Side-chain changes in a minibinder against a TfoX C-terminal domain-containing protein

A loop tryptophan is the most distinctive residue of this site on the TfoX C-terminal domain-containing protein from Myxococcaceae bacterium, where it shares the surface with several arginines. All structures and outcomes described here are computed predictions, and none comes from experiment.

Target sequence: MTARRPDARTRALAERRPGDPTPLGEVVNFGPVTLPEFAAIGITTVDQIERLGAEEVCRRYVERFPERLNVNAVVGVVATLEGVPWTRVSAGGRARARRIVADLKGLFGRP

Starting binder, 86 residues: SRKLTPKERKKLRKRFNKVLGELEKELKKIDKIKDKKEKKEKAEALLEKLQKFLEDSPVTMDIVAEFSGRIFDLFDRIEELIEENS

Predicted complex (target, then binder):
């Protein structure tokens, strides 16, 4: 029996130990567009996301890049904390992401 | 940020509308199944179809943002069906 093998970056995230300073470029959910943006706000490793939490990471990200205020950018951060690709994030993670987007819209979406 | 050409956007939008529409129709059929085991198994298969479509697609921020409501509604509804019939 053969299921499709997860790619290397999906495996790297799934096999990572909590607290490891794994570079974001080595795991799934971040790519050539978002990696420089997270680096610009000082976030280059997964353990930084673990320490700060999804809410604070997303607040800093949207503060710097307001055009990123959407559920997909936030769900990528939440899924990374769950150790999975965004397409596999839990129902709880999707609810968390929607709440974060709503909170950030309240903070940054009105003058 | 990366932008699609108008042709690329139109092609991807058509593909997303078609596939998501098919999944939504399948979901409605699954919701009518009375046998709990069959309903759960079909919902699990539908979840995998959605996940594979998204993982195989050339996903861009523009396209995903346009369809995100439908995508997450599908995830939520399918997973609710799985839980209800577990």
């Amino acid at each position: 029996m053969t299921a499709r093998r997860p790619d290397a970056r999906t495996r790297a995230l799934a096999e990572r130990r909590p607290g490891d300073p794994t570079p974001l470029g080595e795991v799934v959910n971040f790519g050539p567009v978002t990696l420089p943006e997270f680096a610009a706000i000082g976030i280059t490793t997964v353990d930084q996301i673990e320490r700060l939490g999804a809410e604070e990471v997303c607040r800093r990200y949207v503060e710097r890049f307001p055009e990123r205020l959407n559920v997909n950018a936030v769900v990528g951060v939440v899924a990374t904390l769950e150790g999975v690709p965004w397409t596999r994030v839990s129902a709880g993670g999707r609810a968390r992401a929607r709440r974060i987007v709503a909170d950030l819209k309240g903070l940054f979406g009105r003058p | 940020s990366r932008k699609l050409t108008p042709k690329e956007r139109k092609k991807l939008r058509k593909r997303f509308n078609k596939v998501l529409g098919e999944l939504e129709k399948e979901l409605k059929k699954i919701d009518k199944i009375k046998d709990k085991k069959e309903k759960k198994e079909k919902a699990e298969a539908l979840l995998e179809k959605l996940q594979k479509f998204l993982e195989d697609s050339p996903v861009t921020m523009d396209i995903v943002a346009e369809f995100s409501g439908r995508i997450f509604d599908l995830f939520d509804r399918i997973e609710e069906l799985i839980e209800e019939n577990s």

At the start, binder helix 2 lays Q51, L54 and E55 against the target loop bearing W86, T87 and R88. On binder helix 3, V64 and F72 also meet target W86, while D73, F75, D76 and E79 face the helical target arginines R94 and R98. Every change is made in the binder, and each design is built on and compared with the baseline, the best design so far.

Design 1. E79→I is predicted to impair binding. The helix 3 glutamate forms a salt bridge with target R94, which isoleucine only grazes. The binder also shifts, gaining contacts at target G31 and N72 but losing those of F72 with target R94 and D73 with target R98. The charge pair may help hold the starting arrangement in place.

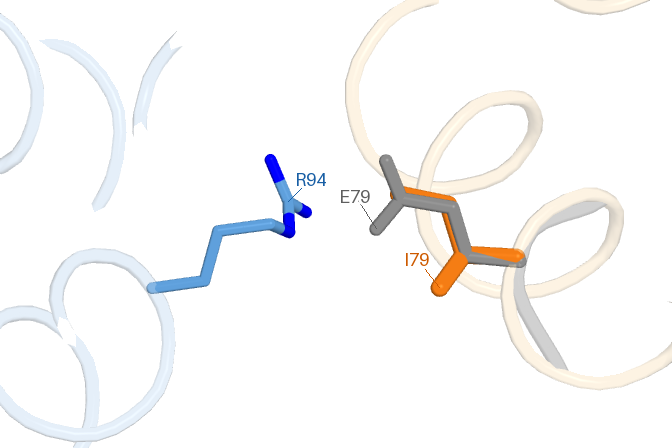
E79→I beside target R94, with the old binder overlaid on the new pose, the old side chain gray, the new one orange and the target residue blue. In every panel, a dashed line is a polar contact in that particular model; the description keeps to bonds found in a majority of the models.

Design 2. Q51→D + F75→E is predicted to impair binding severely. In the baseline, Q51 lies against target R88 and hydrogen-bonds to it, and F75 rests on target R94. The variant cannot be placed reliably, even though acids might seem suited to arginines. The effects of the two changes cannot be separated.

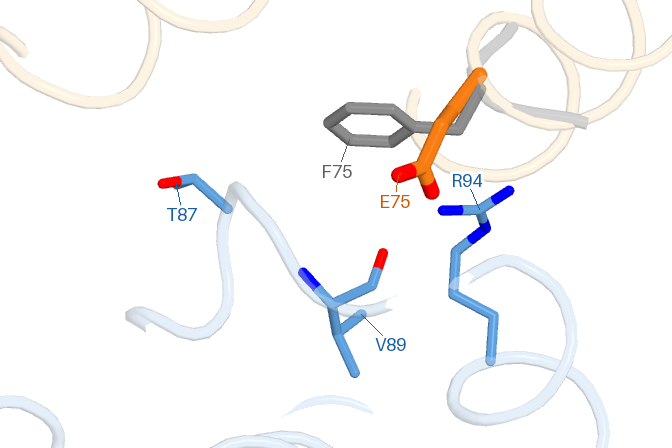
F75→E near target T87, V89 and R94, with the variant overlaid on the earlier pose.

Design 3. V59→M + S68→V leaves predicted binding about the same. Methionine reaches target W86 from a binder loop position that had no lasting contact, and valine on helix 3 settles against target V71, which serine only brushed. The added nonpolar contact brings no net benefit, and neither change is kept.

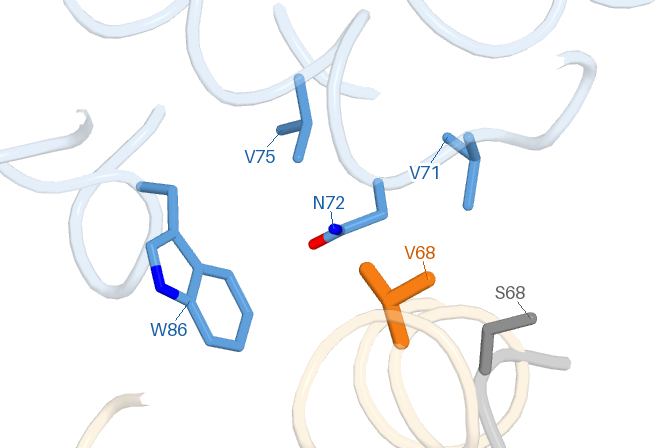
S68→V among target V71, N72, V75 and W86.

Design 4. L54→R is predicted to impair binding greatly. The helix 2 leucine sits against target W86 and T87, whereas the arginine variant has no dependable placement. A long, positive side chain probably makes a poor substitute beside the tryptophan ring, especially with target R88 nearby.

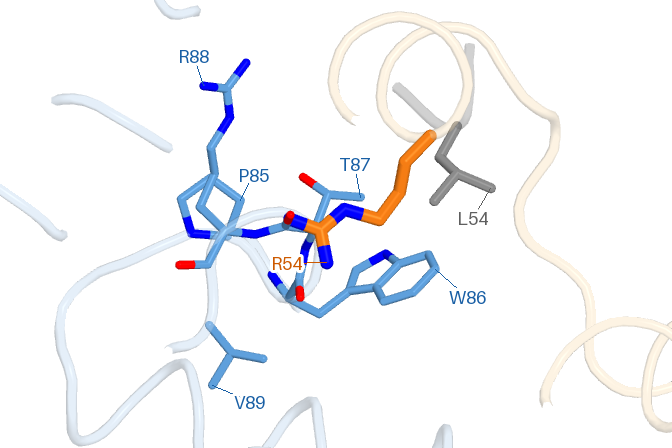
L54→R beside target W86, T87 and R88, with the variant overlaid on the earlier pose.

Design 5. Together, Q51→Y + F75→E are predicted to impair binding severely. The side chains that met target R88 and R94 are again replaced, and no convincing complex emerges. F75→E is shared with design 2 and is therefore a suspect, but neither design isolates it.

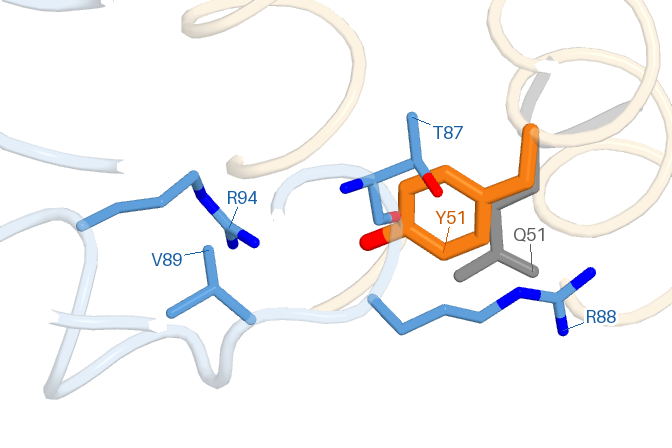
Q51→Y near target T87, R88 and R94, with the variant overlaid on the earlier pose.

Design 6. With L54→E, binding is predicted to be heavily impaired. A carboxylate replaces the hydrocarbon that covered target W86 and T87, and the binder's position becomes uncertain. Since both charges fare badly, the loss of nonpolar packing is a likelier cause than the sign of the charge.

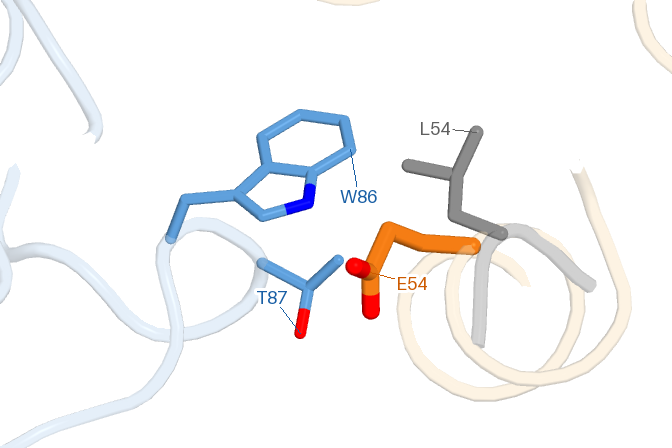
L54→E beside target W86 and T87, with the variant overlaid on the earlier pose.

Design 7. F75→K is predicted to have little effect on binding. Lysine still lies along target R94, despite their like charges, and adds a hydrogen bond to the backbone of target T87. Meanwhile, Q51 and E55 lose their hydrogen bonds to target R88 and T87, and L54 parts from target W86. Gains and losses may cancel, and the baseline stands.

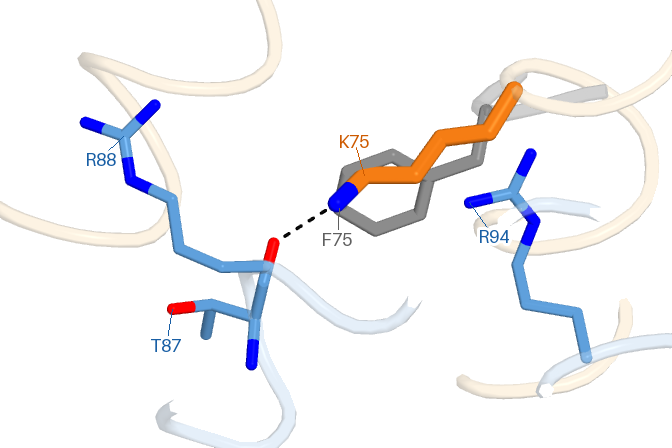
F75→K with target T87, R88 and R94.

Design 8. L54→Q is predicted to impair binding sharply. Glutamine is uncharged and near leucine in size, yet the fit against target W86 and T87 gives way to an unreliable arrangement. This suggests that even a neutral polar group is costly here.

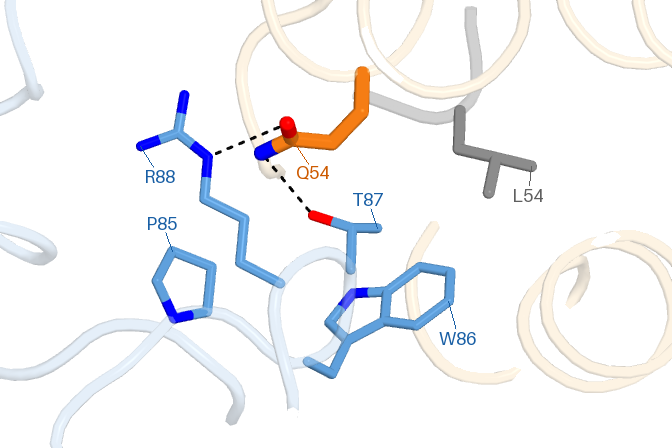
L54→Q with target P85, W86, T87 and R88.

Design 9. L54→A is predicted to impair binding. Alanine still touches target T87 but no longer reaches target W86, and neighboring binder E55 loses its hydrogen bond and packing with target T87. The penalty is milder than for the polar replacements, plausibly because a methyl group preserves part of leucine's role.

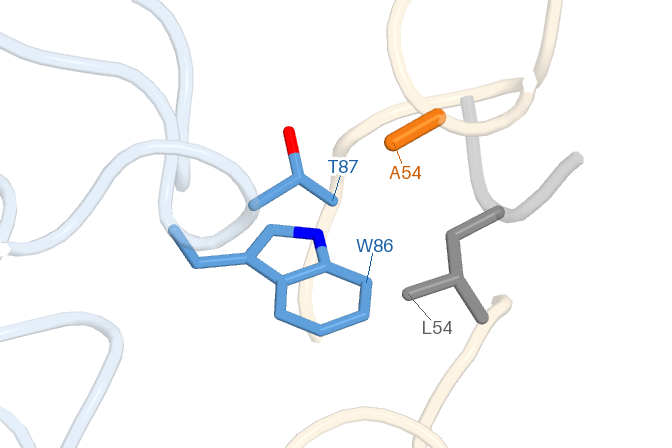
L54→A beside target W86 and T87.

Design 10. For E79→K, the prediction is greatly impaired binding. A positive charge replaces the acid paired with target R94, and the binder finds no well-defined position. Repulsion could explain why reversing this charge costs more than removing it in design 1.

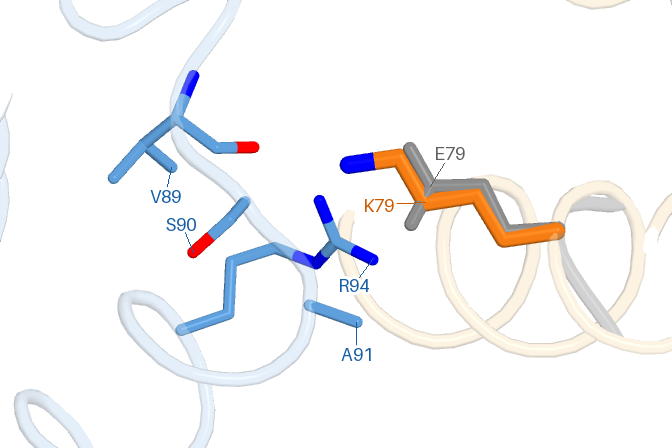
E79→K near target S90, A91 and R94, with the variant overlaid on the earlier pose.

Design 11. E55→M is predicted to impair binding. On helix 2, glutamate hydrogen-bonds to target T87 and forms a salt bridge with target R88. Methionine cannot reproduce that chemistry, which probably explains the loss, although its own contacts are too uncertain to read. The starting binder remains the baseline.

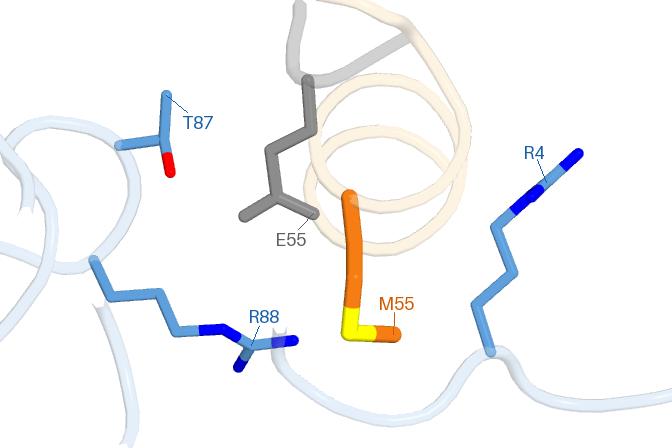
E55→M with target R4, T87 and R88.

Design 12. F72→D + R77→K is predicted to improve binding. On helix 3, phenylalanine lay against target V71, V75, W86 and R94; aspartate keeps the contact with target V71 and forms salt bridges with target R94 and R98. Binder S68 gains hydrogen bonds to target N70 and N72, while the bridges from D73 to target R98 and D76 to target R94 disappear. Position 77 has no persistent contact before or after, so aspartate is the likelier contributor, though it is not tested alone. Both changes enter the baseline.

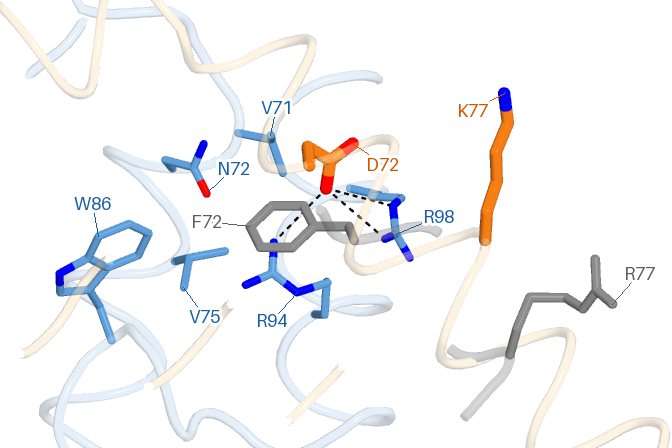
F72→D + R77→K with target V71, N72, V75, W86, R94 and R98.

Design 13. L54→Y is predicted to impair binding severely. An aromatic ring might seem a natural partner for target W86, but the variant has no trustworthy placement. Tyrosine is probably too bulky, or too polar at its tip, for the space leucine fills.

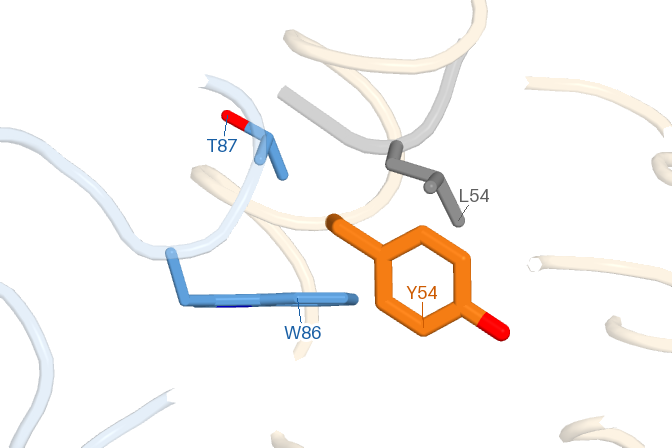
L54→Y beside target W86 and T87.

Design 14. With E79→N, binding is predicted to improve. In the current baseline, E79 no longer forms its salt bridge and only skims target A91 and R94; asparagine just brushes target A91. These faint contacts do not explain the gain. The charge may have become dispensable once binder D72 paired with target R94, a pairing absent in designs 1 and 10. The change is carried forward.

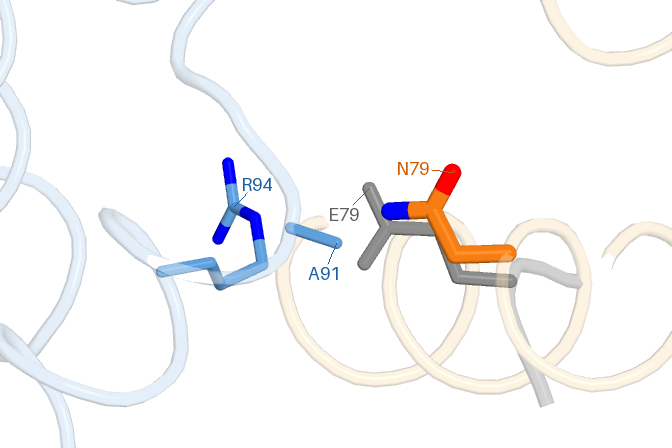
E79→N near target A91 and R94.

Design 15. R2→K leaves predicted binding essentially unchanged. Neither side chain makes lasting contact with the target from this N-terminal loop, and the positive charge is conserved. The baseline keeps R2.

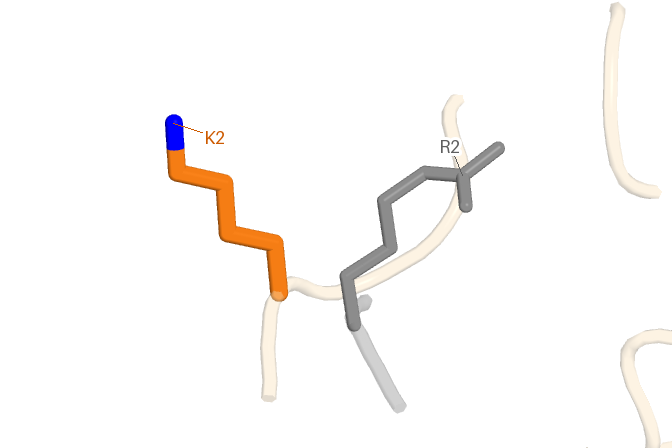
R2→K, with the old binder overlaid on the new pose and no target residue close enough to draw.

Design 16. S1→P makes no appreciable difference to predicted binding. Serine lightly touches target G31 and P32, and proline rests more fully on target P32. A contact at a presumably mobile chain end may be worth little, and the change is not retained.

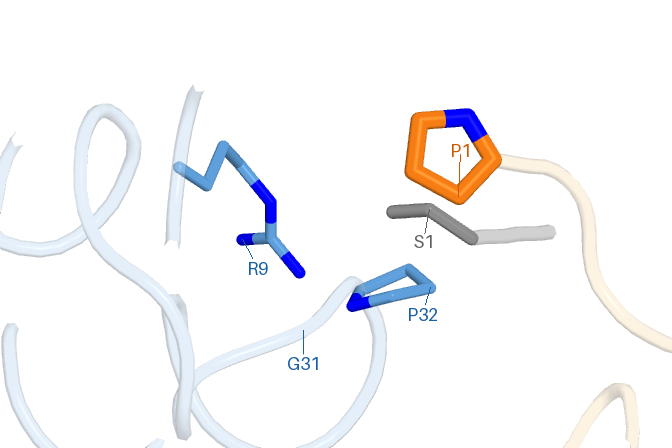
S1→P with target R9, G31 and P32.

Design 17. M61→P is predicted to improve binding. Methionine leans on target W86, whereas proline fits against a different patch, target V33, T34 and R68. Proline is often tolerated near the start of a helix, as here in helix 3, and its rigid ring may both steady the backbone and supply compact nonpolar contact. This design becomes the baseline.

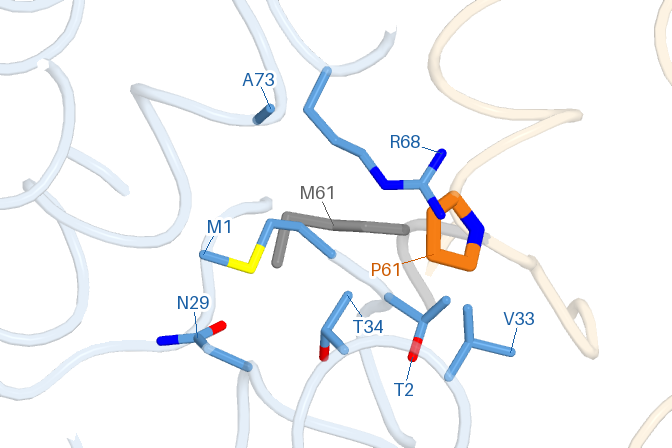
M61→P with target residues including V33, T34 and R68.

Design 18. With P61→S, binding is predicted to be impaired. Serine loses the contact with target T34 and scarcely reaches target V33 and R68, and new packing of binder N79 on target A91 does not compensate. The result supports a role for proline's nonpolar ring, its rigidity or both, and P61 stays.

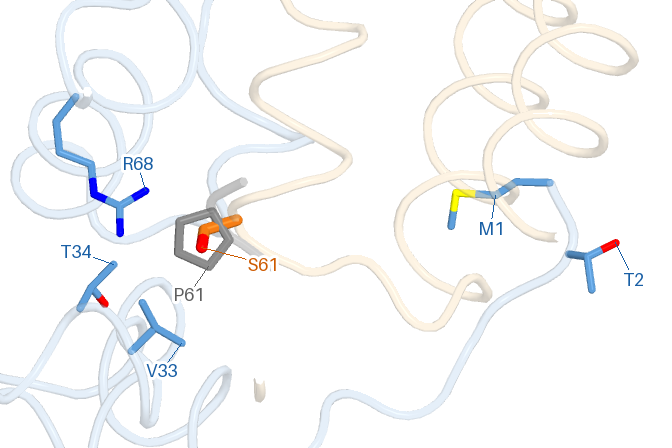
P61→S with target residues including V33, T34 and R68.

The best binder overall is design 17, which carries M61→P + F72→D + R77→K + E79→N. Together these changes are predicted to improve binding greatly over the start, and the interface is modelled with confidence.

Final sequence: SRKLTPKERKKLRKRFNKVLGELEKELKKIDKIKDKKEKKEKAEALLEKLQKFLEDSPVTPDIVAEFSGRIDDLFDKINELIEENS

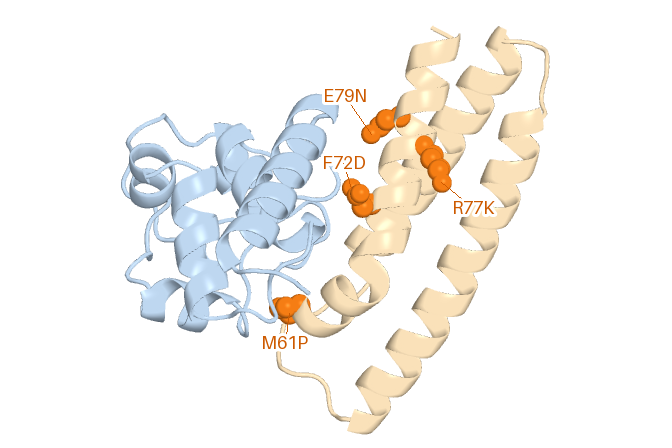
The whole final complex, with the target pale blue, the binder pale orange and the side chains that differ from the start as orange spheres.

The predictions favor a binder that surrounds target W86 with medium-sized aliphatic side chains, here L54, V64 and I71. Leucine is preferred at position 54 over every charged, polar, smaller or aromatic replacement tried. Beside it, Q51 and E55 provide polar partners for target T87 and R88, with the acid at 55 favored over methionine. On helix 3, the preferred arrangement has proline at 61 against target V33, T34 and R68, serine at 68 hydrogen-bonding to target N70 and N72, and aspartate at 72, introduced alongside K77, bridging target R94 and R98. Binder D76 also pairs with target R98, and F75 covers target T87 and R94.

At position 79, neutral asparagine is favored once D72 is present, whereas isoleucine and lysine are disfavored while E79 still pairs with target R94. The predictions also argue against serine at 61 and against combining glutamate at 75 with aspartate or tyrosine at 51. Extra nonpolar contact at position 1, or at 59 and 68 together, brings no predicted gain in binding.